User: What chemical problem does this site on a eukaryotic acylphosphatase pose for a nanobody?

Reply: The site is mostly β-strand with adjoining loops, and it mixes greasy side chains with polar groups and charges of both signs. A binder has to cover the nonpolar patches while giving partners to the polar groups it takes out of water. All structures and outcomes here are computed, with each effect judged by comparing predicted interfaces, and nothing is measured.

User: Here are the sequences, numbered sequentially rather than by an antibody scheme.

Target: MYSFQFEVLGKVQGVYFRKYTQLKAQELDLVGWVQNTKQGTVIGIAQGRRTNELKEWLKHTGSPKSVIKKTDFKNDKIIDELEYDQFDIIK

Starting nanobody: QVQLVESGGGLVQAGGSLRLSCAASGSVQFIVIMGWYRQAPGKERELVAAIRPIDGRTYYADSVKGRFTISRDNAKNTVYLQMNSLKPEDTAVYYCAAGYISSSVDYWGQGTQVTVSS

A model of the two together, with the target as the first chain:
Amino acid sequence: MYSFQFEVLGKVQGVYFRKYTQLKAQELDLVGWVQNTKQGTVIGIAQGRRTNELKEWLKHTGSPKSVIKKTDFKNDKIIDELEYDQFDIIK
Amino acid sequence: QVQLVESGGGLVQAGGSLRLSCAASGSVQFIVIMGWYRQAPGKERELVAAIRPIDGRTYYADSVKGRFTISRDNAKNTVYLQMNSLKPEDTAVYYCAAGYISSSVDYWGQGTQVTVSS
């Protein structure tokens, strides 16, 4: 299984980006969380097997009203155990 | 980019107590695990105690169970190690550690000396 962190820059707040990220992660059987930042970005962590599919969605798709300017990934790791029970939106 | 700052080390007599603190700053929202490692002269660095900030689950080395307690203050991004019934073999440099997964250390503090005299 894999773990990765992300930050999405662009028009990504106030456009349901966190909710659509949660729904996509749930579809892919991924756990973790997603949060808005004070700097206007969206950050989070995702863990599971289908992490590459979420990465592609975060780079190229996002929520319907979003405009993705840049997506950064970091701290990619191979893991033996999930660190979260579900995929949460953190306010 | 997480910084960890330890405090609370010092010299104490056997049977005494100390409380260590570690404050985290920077990108702390990604931290899954925080804890303490120690290194005595001539020995490898070893895990002492760890805590998951999100749910409070704790882990202890067998050598410290019942004597040491790790705790957290999530509002301050700080963990504490209460060390009771200290023994000379607890003498070491104690390092705060933080990780993005429970099985890794991604950041280390500078270390704080704990010396237990007989």
């Amino acid at each position: 299984m894999y773990s990765f962190q992300f930050e999405v820059l662009g028009k990504v707040q106030g456009v349901y980006f966190r909710k659509y990220t949660q729904l996509k992660a749930q579809e892919l059987d991924l756990v973790g969380w997603v949060q808005n930042t004070k700097q206007g970005t969206v950050i989070g962590i995702a863990q599971g097997r289908r992490t590459n599919e979420l990465k592609e969605w975060l780079k190229h798709t996002g929520s319907p009203k979003s405009v993705i300017k840049k997506t950064d990934f970091k701290n990619d790791k191979i893991i033996d155990e999930l660190e979260y029970d579900q995929f949460d939106i953190i306010k | 980019q997480v910084q960890l700052v330890e405090s609370g080390g010092g010299l104490v007599q056997a049977g005494g107590s100390l409380r260590l603190s570690c404050a985290a700053s920077g990108s702390v929202q990604f931290i899954v695990i925080m804890g303490w490692y120690r290194q005595a002269p001539g020995k490898e660095r070893e895990l002492v105690a760890a805590i998951r900030p999100i749910d409070g689950r704790t882990y202890y080395a067998d050598s410290v169970k019942g004597r040491f307690t790790i705790s957290r203050d999530n509002a301050k991004n700080t963990v504490y190690l209460q060390m009771n019934s200290l023994k000379p073999e607890d003498t070491a440099v104690y390092y705060c550690a933080a990780g993005y997964i429970s099985s890794s250390v991604d950041y280390w503090g500078q270390g704080t000396q704990v010396t237990v005299s007989s």

Where do they meet?

Reply: In the binder's CDR1, Gln29 and Phe30 lie against target Trp33 and Ile43, and Phe30 also touches target Gln5. From CDR2, Arg52 pairs with target Glu83 and Ile54 rests on target Tyr84. CDR3 reaches target Gln5, Asn75, Lys77, Ile79 and Glu83. Each step changes the parent sequence, the best design so far, and is compared with it.

User: What does Ile33→Arg/Tyr100→Phe do?

Reply: It ranks better and becomes the parent sequence. Binder position 33, in CDR1, has no lasting target contact before or after. In CDR3, Phe100 lacks tyrosine's hydroxyl but lies on target Gln5 and Asn75 just as Tyr100 does. Binder Phe30 gains contact with target Ile45, which may help, though neither change can be credited alone.

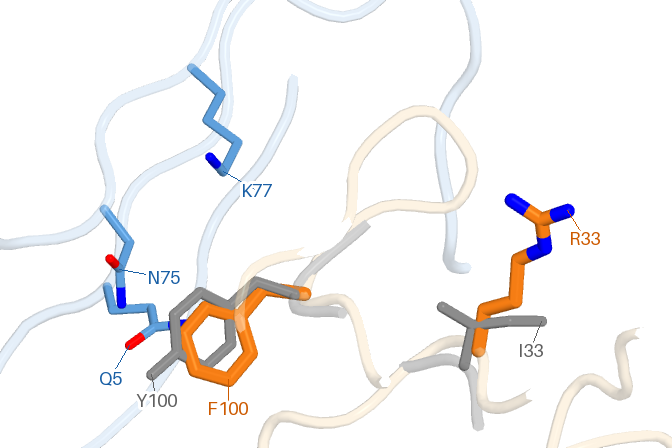
Ile33→Arg/Tyr100→Phe near target Gln5, Asn75 and Lys77, with old side chains gray, new ones orange and target residues blue. The close-ups each come from a single predicted structure, whose polar contacts are dashed; the text counts only contacts that most of the models share.

User: And Ile101→Asn/Ser102→Arg, in CDR3?

Reply: The pair is predicted to bind far worse. In the parent, Ile101 packs against target Lys77, Ile79 and Glu83, while Ser102 hydrogen-bonds to Glu83. The variant has no reliable placement. Losing a hydrophobic side chain or crowding in a long arginine could each be responsible.

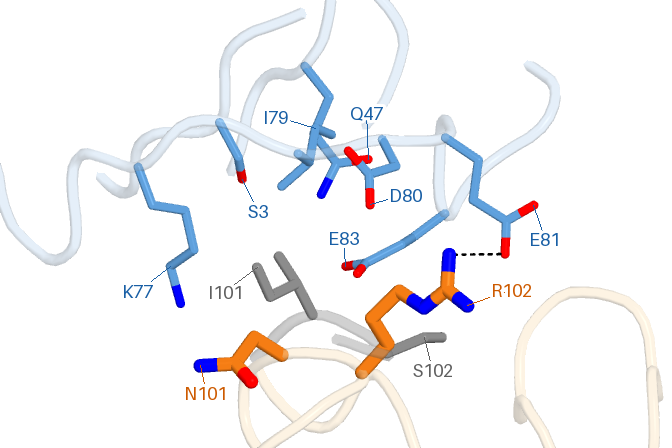
Ile101→Asn/Ser102→Arg with target Lys77, Ile79 and Glu83.

User: How does Asp106→Arg fare?

Reply: It ranks far worse. The parent's Asp106, in CDR3, forms a salt bridge with target Lys77, and the variant's binding mode is uncertain. Reversing the charge plausibly turns attraction into repulsion.

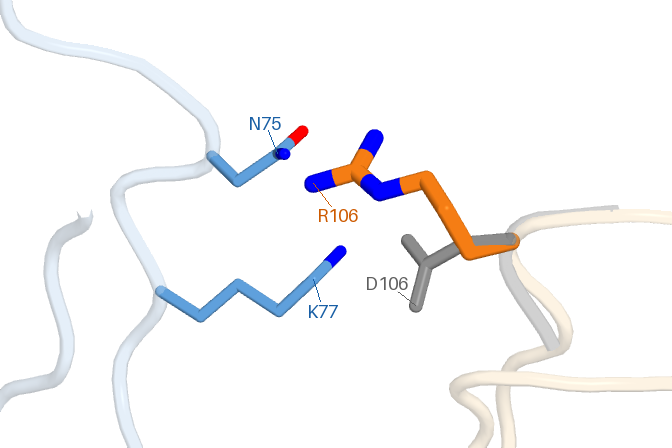
Asp106→Arg, overlaid on the parent's pose, with target Asn75 and Lys77.

User: What about Asp106→Gln?

Reply: This too is predicted to be strongly deleterious, with no dependable pose. Glutamine can hydrogen-bond and would not repel target Lys77, so the two results together suggest that losing the short, negative side chain is itself costly.

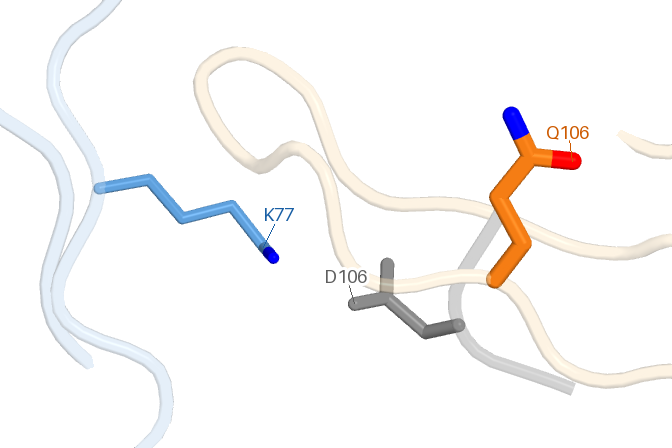
Asp106→Gln, overlaid on the parent's pose, with target Lys77.

User: What comes of Arg52→Lys/Ser104→Lys?

Reply: The variant ranks worse and cannot be placed with confidence. In the parent, Arg52 forms a salt bridge with target Glu83, and Ser104 in CDR3 only grazes target Lys77. Lys52 keeps the charge but lacks arginine's broad hydrogen-bonding group, while Lys104 might repel Lys77. Either could explain the drop.

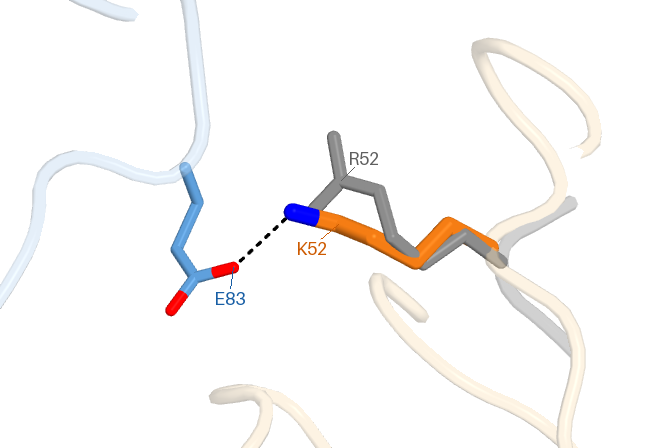
Arg52→Lys beside target Glu83.

User: How about Phe30→Leu?

Reply: Predicted binding is far worse. The parent's Phe30 spreads over target Gln5, Trp33, Ile43, Gly44 and Ile45, whereas the leucine variant finds no convincing pose. Hydrophobicity alone seems insufficient, probably because leucine cannot cover this strand surface as a flat ring does.

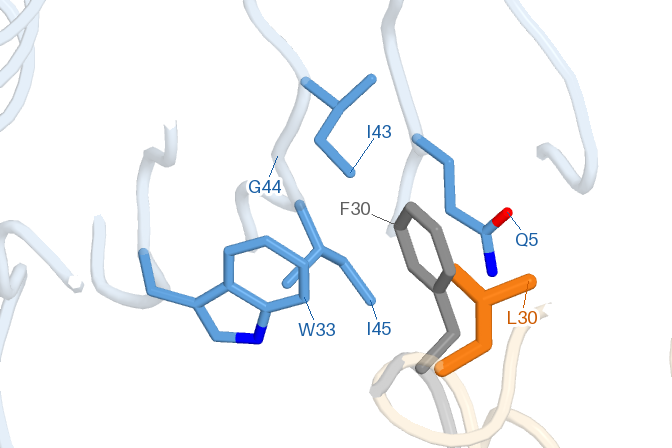
Phe30→Leu, overlaid on the parent's pose, with target Gln5, Trp33, Ile43, Gly44 and Ile45.

User: What happens with Ser102→Asp?

Reply: It is predicted to be beneficial and is carried forward. Asp102 keeps the backbone hydrogen bond to target Glu83 and packs against it, but gives up serine's other hydrogen bond and puts like charges close together. That local chemistry hardly explains a gain.

The pose also shifts. Binder Phe30 gains a backbone hydrogen bond to target Gln5 and contact with Lys74, while leaving Trp33 and Gly44. Binder Gln29 also leaves Trp33, and binder Ile54 reaches target Ile90. The benefit may come from this new seating.

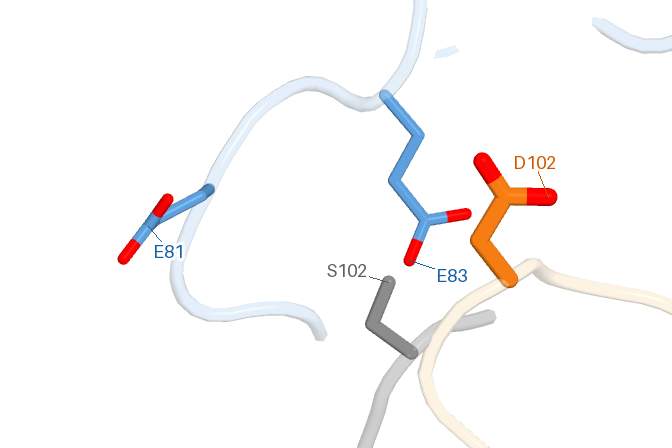
Ser102→Asp with target Glu81 and Glu83.

User: From that parent, what does Gln29→Ile/Asp102→Asn do?

Reply: It ranks about the same, so the parent stays. Where Gln29 brushes target Glu7, Gln39 and Ile43, Ile29 packs on Ile43. Asn102 removes the like charge while keeping the backbone bond and packing with target Glu83, and binder Phe30 adds contact with target Phe6. The negative charge at 102 appears dispensable, although the two changes could offset each other.

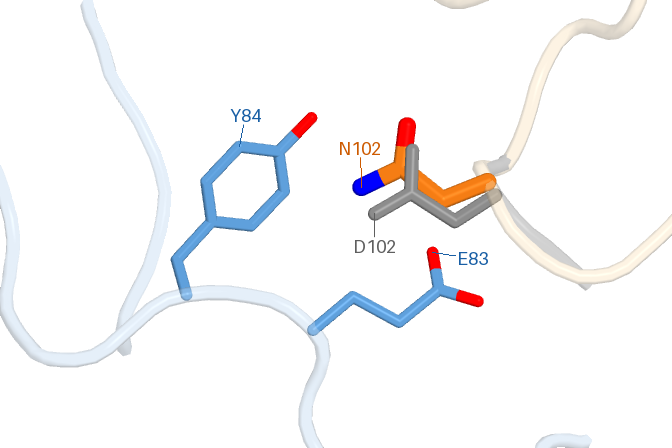
Asp102→Asn with target Glu83 and Tyr84.

User: And Phe30→Asn/Phe100→Tyr?

Reply: Together they rank far worse, leaving no trustworthy pose. In the parent, both residues hydrogen-bond through the backbone to target Gln5. Phe30 also packs on target Gln5, Glu7, Ile43 and Lys74, and Phe100 on Asn75. Since the starting design accommodates Tyr100, the small, polar Asn30 is the likelier cause.

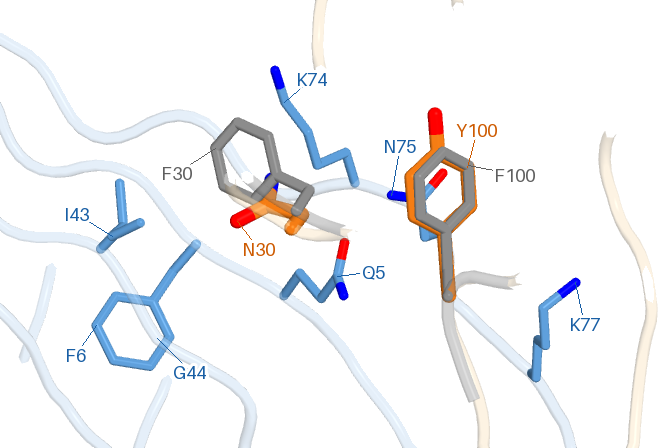
Phe30→Asn/Phe100→Tyr, overlaid on the parent's pose, with target Gln5, Ile43, Lys74 and Asn75.

User: What is the effect of Phe30→Tyr/Ser104→His?

Reply: It is predicted to be highly deleterious, and the placement becomes uncertain. Tyr30 keeps the ring but adds a hydroxyl that may not fit near target Gln5 and Ile43. His104 adds bulk where serine just skims target Lys77. Their effects cannot be separated.

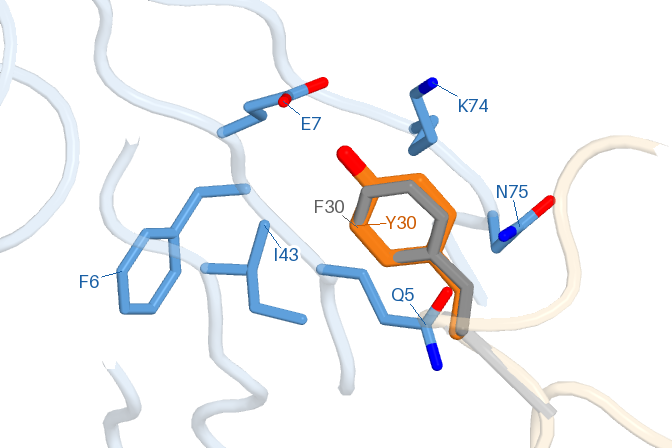
Phe30→Tyr, overlaid on the parent's pose, with target Gln5, Glu7, Ile43 and Lys74.

User: What about Ser104→Pro?

Reply: That ranks far worse, with no reliable pose. Losing serine's faint contact with target Lys77 does not explain so large a drop. Proline restricts the backbone and may distort CDR3. Every replacement tried here is also larger than serine, so space may be tight.

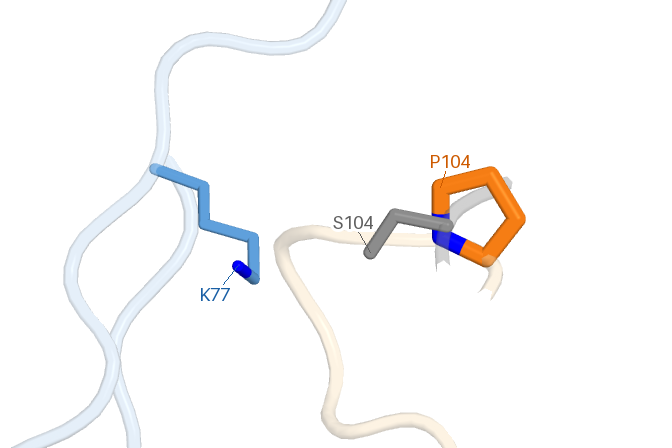
Ser104→Pro, overlaid on the parent's pose, with target Lys77.

User: How does Asp102→Leu/Ser103→Lys compare?

Reply: It is predicted to be neutral and is not kept. Leu102 sheds the like charge, retains the backbone bond and packing with target Glu83, and also touches Tyr84. Next along CDR3, Lys103 keeps its backbone bond to Glu83 but trades serine's other hydrogen bond for a salt bridge with target Glu81. Binder Arg52 loses its bond to the Glu83 backbone, so gains and losses may cancel.

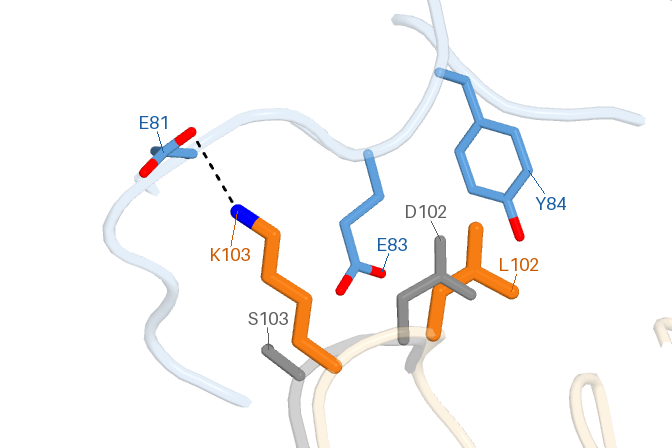
Asp102→Leu/Ser103→Lys with target Glu81, Glu83 and Tyr84.

User: And Phe30→Ser/Phe100→Tyr?

Reply: The variant is predicted to bind far worse, and its position on the target is unclear. Tyr100 retains a ring for target Asn75, but Ser30 is too small to reproduce phenylalanine's packing on target Gln5, Glu7, Ile43 and Lys74. Position 30 is again the main suspect, though it is not isolated.

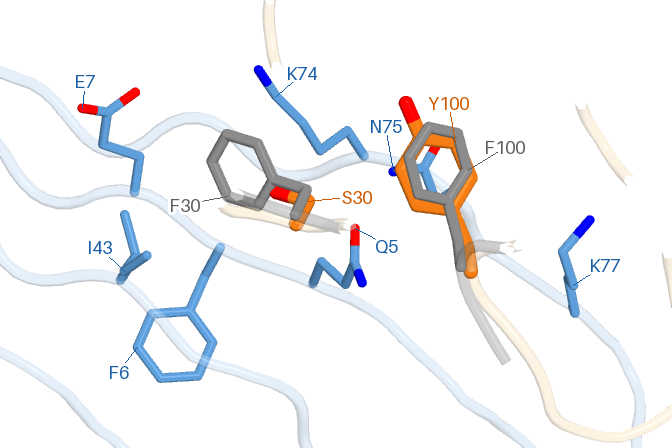
Phe30→Ser/Phe100→Tyr, overlaid on the parent's pose, with target Gln5, Ile43, Lys74 and Asn75.

User: What does Gln29→Tyr/Asp102→Ser give?

Reply: It ranks far worse, without a credible pose. Tyrosine may be too bulky where Gln29 lightly meets target Glu7, Gln39 and Ile43. Restoring serine beside target Glu83 also undoes an earlier gain, so both changes may contribute.

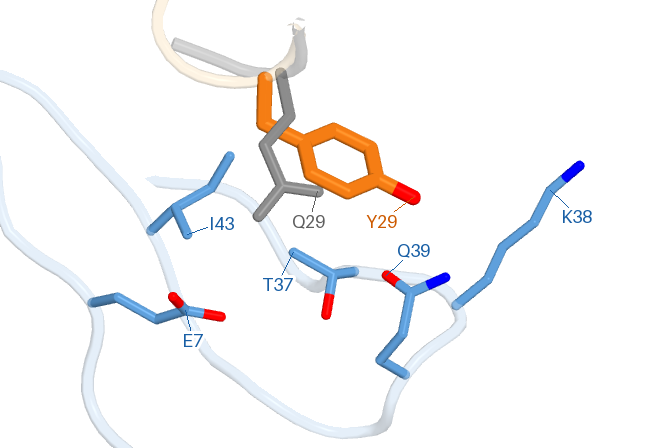
Gln29→Tyr, overlaid on the parent's pose, with target Glu7, Gln39 and Ile43.

User: How does Ile101→Glu do?

Reply: The prediction is strongly deleterious. The parent's Ile101 packs against target Lys77. Glutamate could in principle pair with that lysine, yet no stable placement emerges. Together with the Asn101 variant, this suggests that the position needs nonpolar packing, perhaps against lysine's hydrocarbon stem.

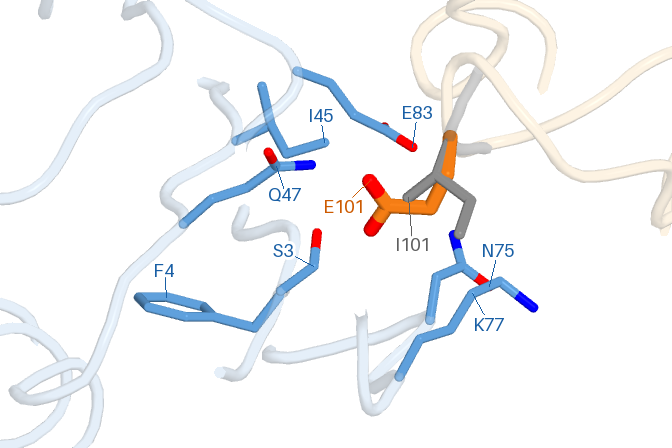
Ile101→Glu, overlaid on the parent's pose, with target Ile45, Lys77 and Glu83.

User: What about Pro53→Ile/Phe100→Tyr?

Reply: This pair ranks better and becomes the parent sequence. Neither residue at binder position 53 contacts the target consistently, though removing proline could relax CDR2. Tyr100 keeps the backbone bond to target Gln5 and the contact with Asn75, and adds packing on Gln5. Binder Phe30 gains target Phe6. The credit cannot be divided, but the result supports blaming position 30 for the earlier losses involving Phe100→Tyr.

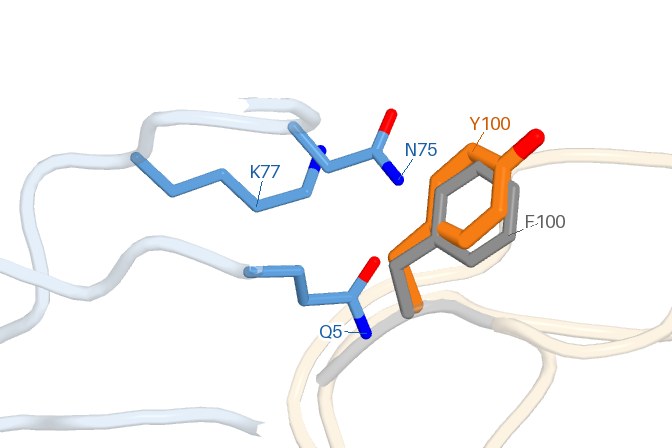
Phe100→Tyr with target Gln5, Asn75 and Lys77.

User: And Ile54→Leu?

Reply: It ranks far worse. The parent's Ile54, in CDR2, rests on target Ile90, while the variant cannot be placed reliably. The two side chains match in size and are both nonpolar, so the branching may matter, either for fit or for loop shape.

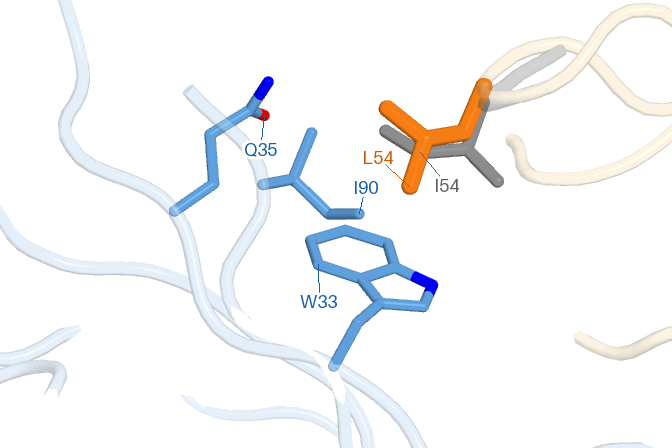
Ile54→Leu, overlaid on the parent's pose, with target Trp33, Gln35 and Ile90.

User: Which design is best overall?

Reply: The one carrying Ile33→Arg/Pro53→Ile/Ser102→Asp, with position 100 back at tyrosine. It ranks far better than the start, and its predicted interface is moderately confident.

Its sequence: QVQLVESGGGLVQAGGSLRLSCAASGSVQFIVRMGWYRQAPGKERELVAAIRIIDGRTYYADSVKGRFTISRDNAKNTVYLQMNSLKPEDTAVYYCAAGYIDSSVDYWGQGTQVTVSS

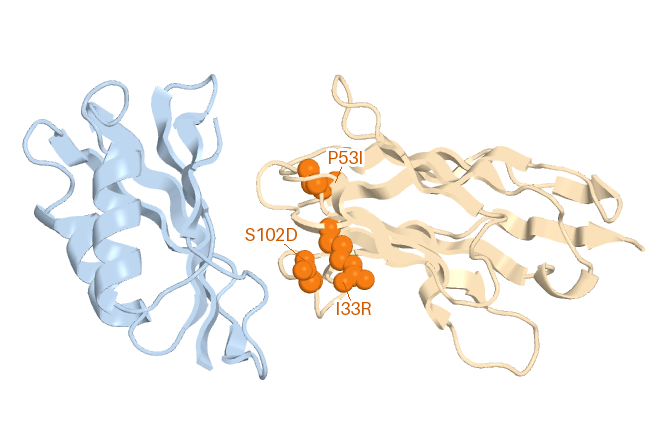
The whole final complex, target pale blue and binder pale orange, with side chains that differ from the start as orange spheres.

User: So what does this target want from a binder?

Reply: The predictions favor phenylalanine at binder position 30, covering target Gln5, Phe6, Ile43 and Lys74, and an aromatic ring at 100 against Gln5 and Asn75. Both positions hydrogen-bond to Gln5 through the backbone. They also favor isoleucine at 54 against target Ile90, and isoleucine at 101 and aspartate at 106 to meet target Lys77 with packing and opposite charge.

Target Glu83 is held by binder Arg52 and by backbone bonds from 102 and 103, where side chains seem freer. Aspartate, asparagine and leucine all appear in comparably ranked designs at 102. Arg33 and Ile53 belong to improved designs, but have no steady target contact or isolated effect.

The predictions argue against replacing the ring at 30, making 101 polar, removing the charge at 106, or using proline at 104 or leucine at 54. Bulky residues at 29 and 104, arginine at 102 and lysine at 52 are also suspect, though seen only in combination.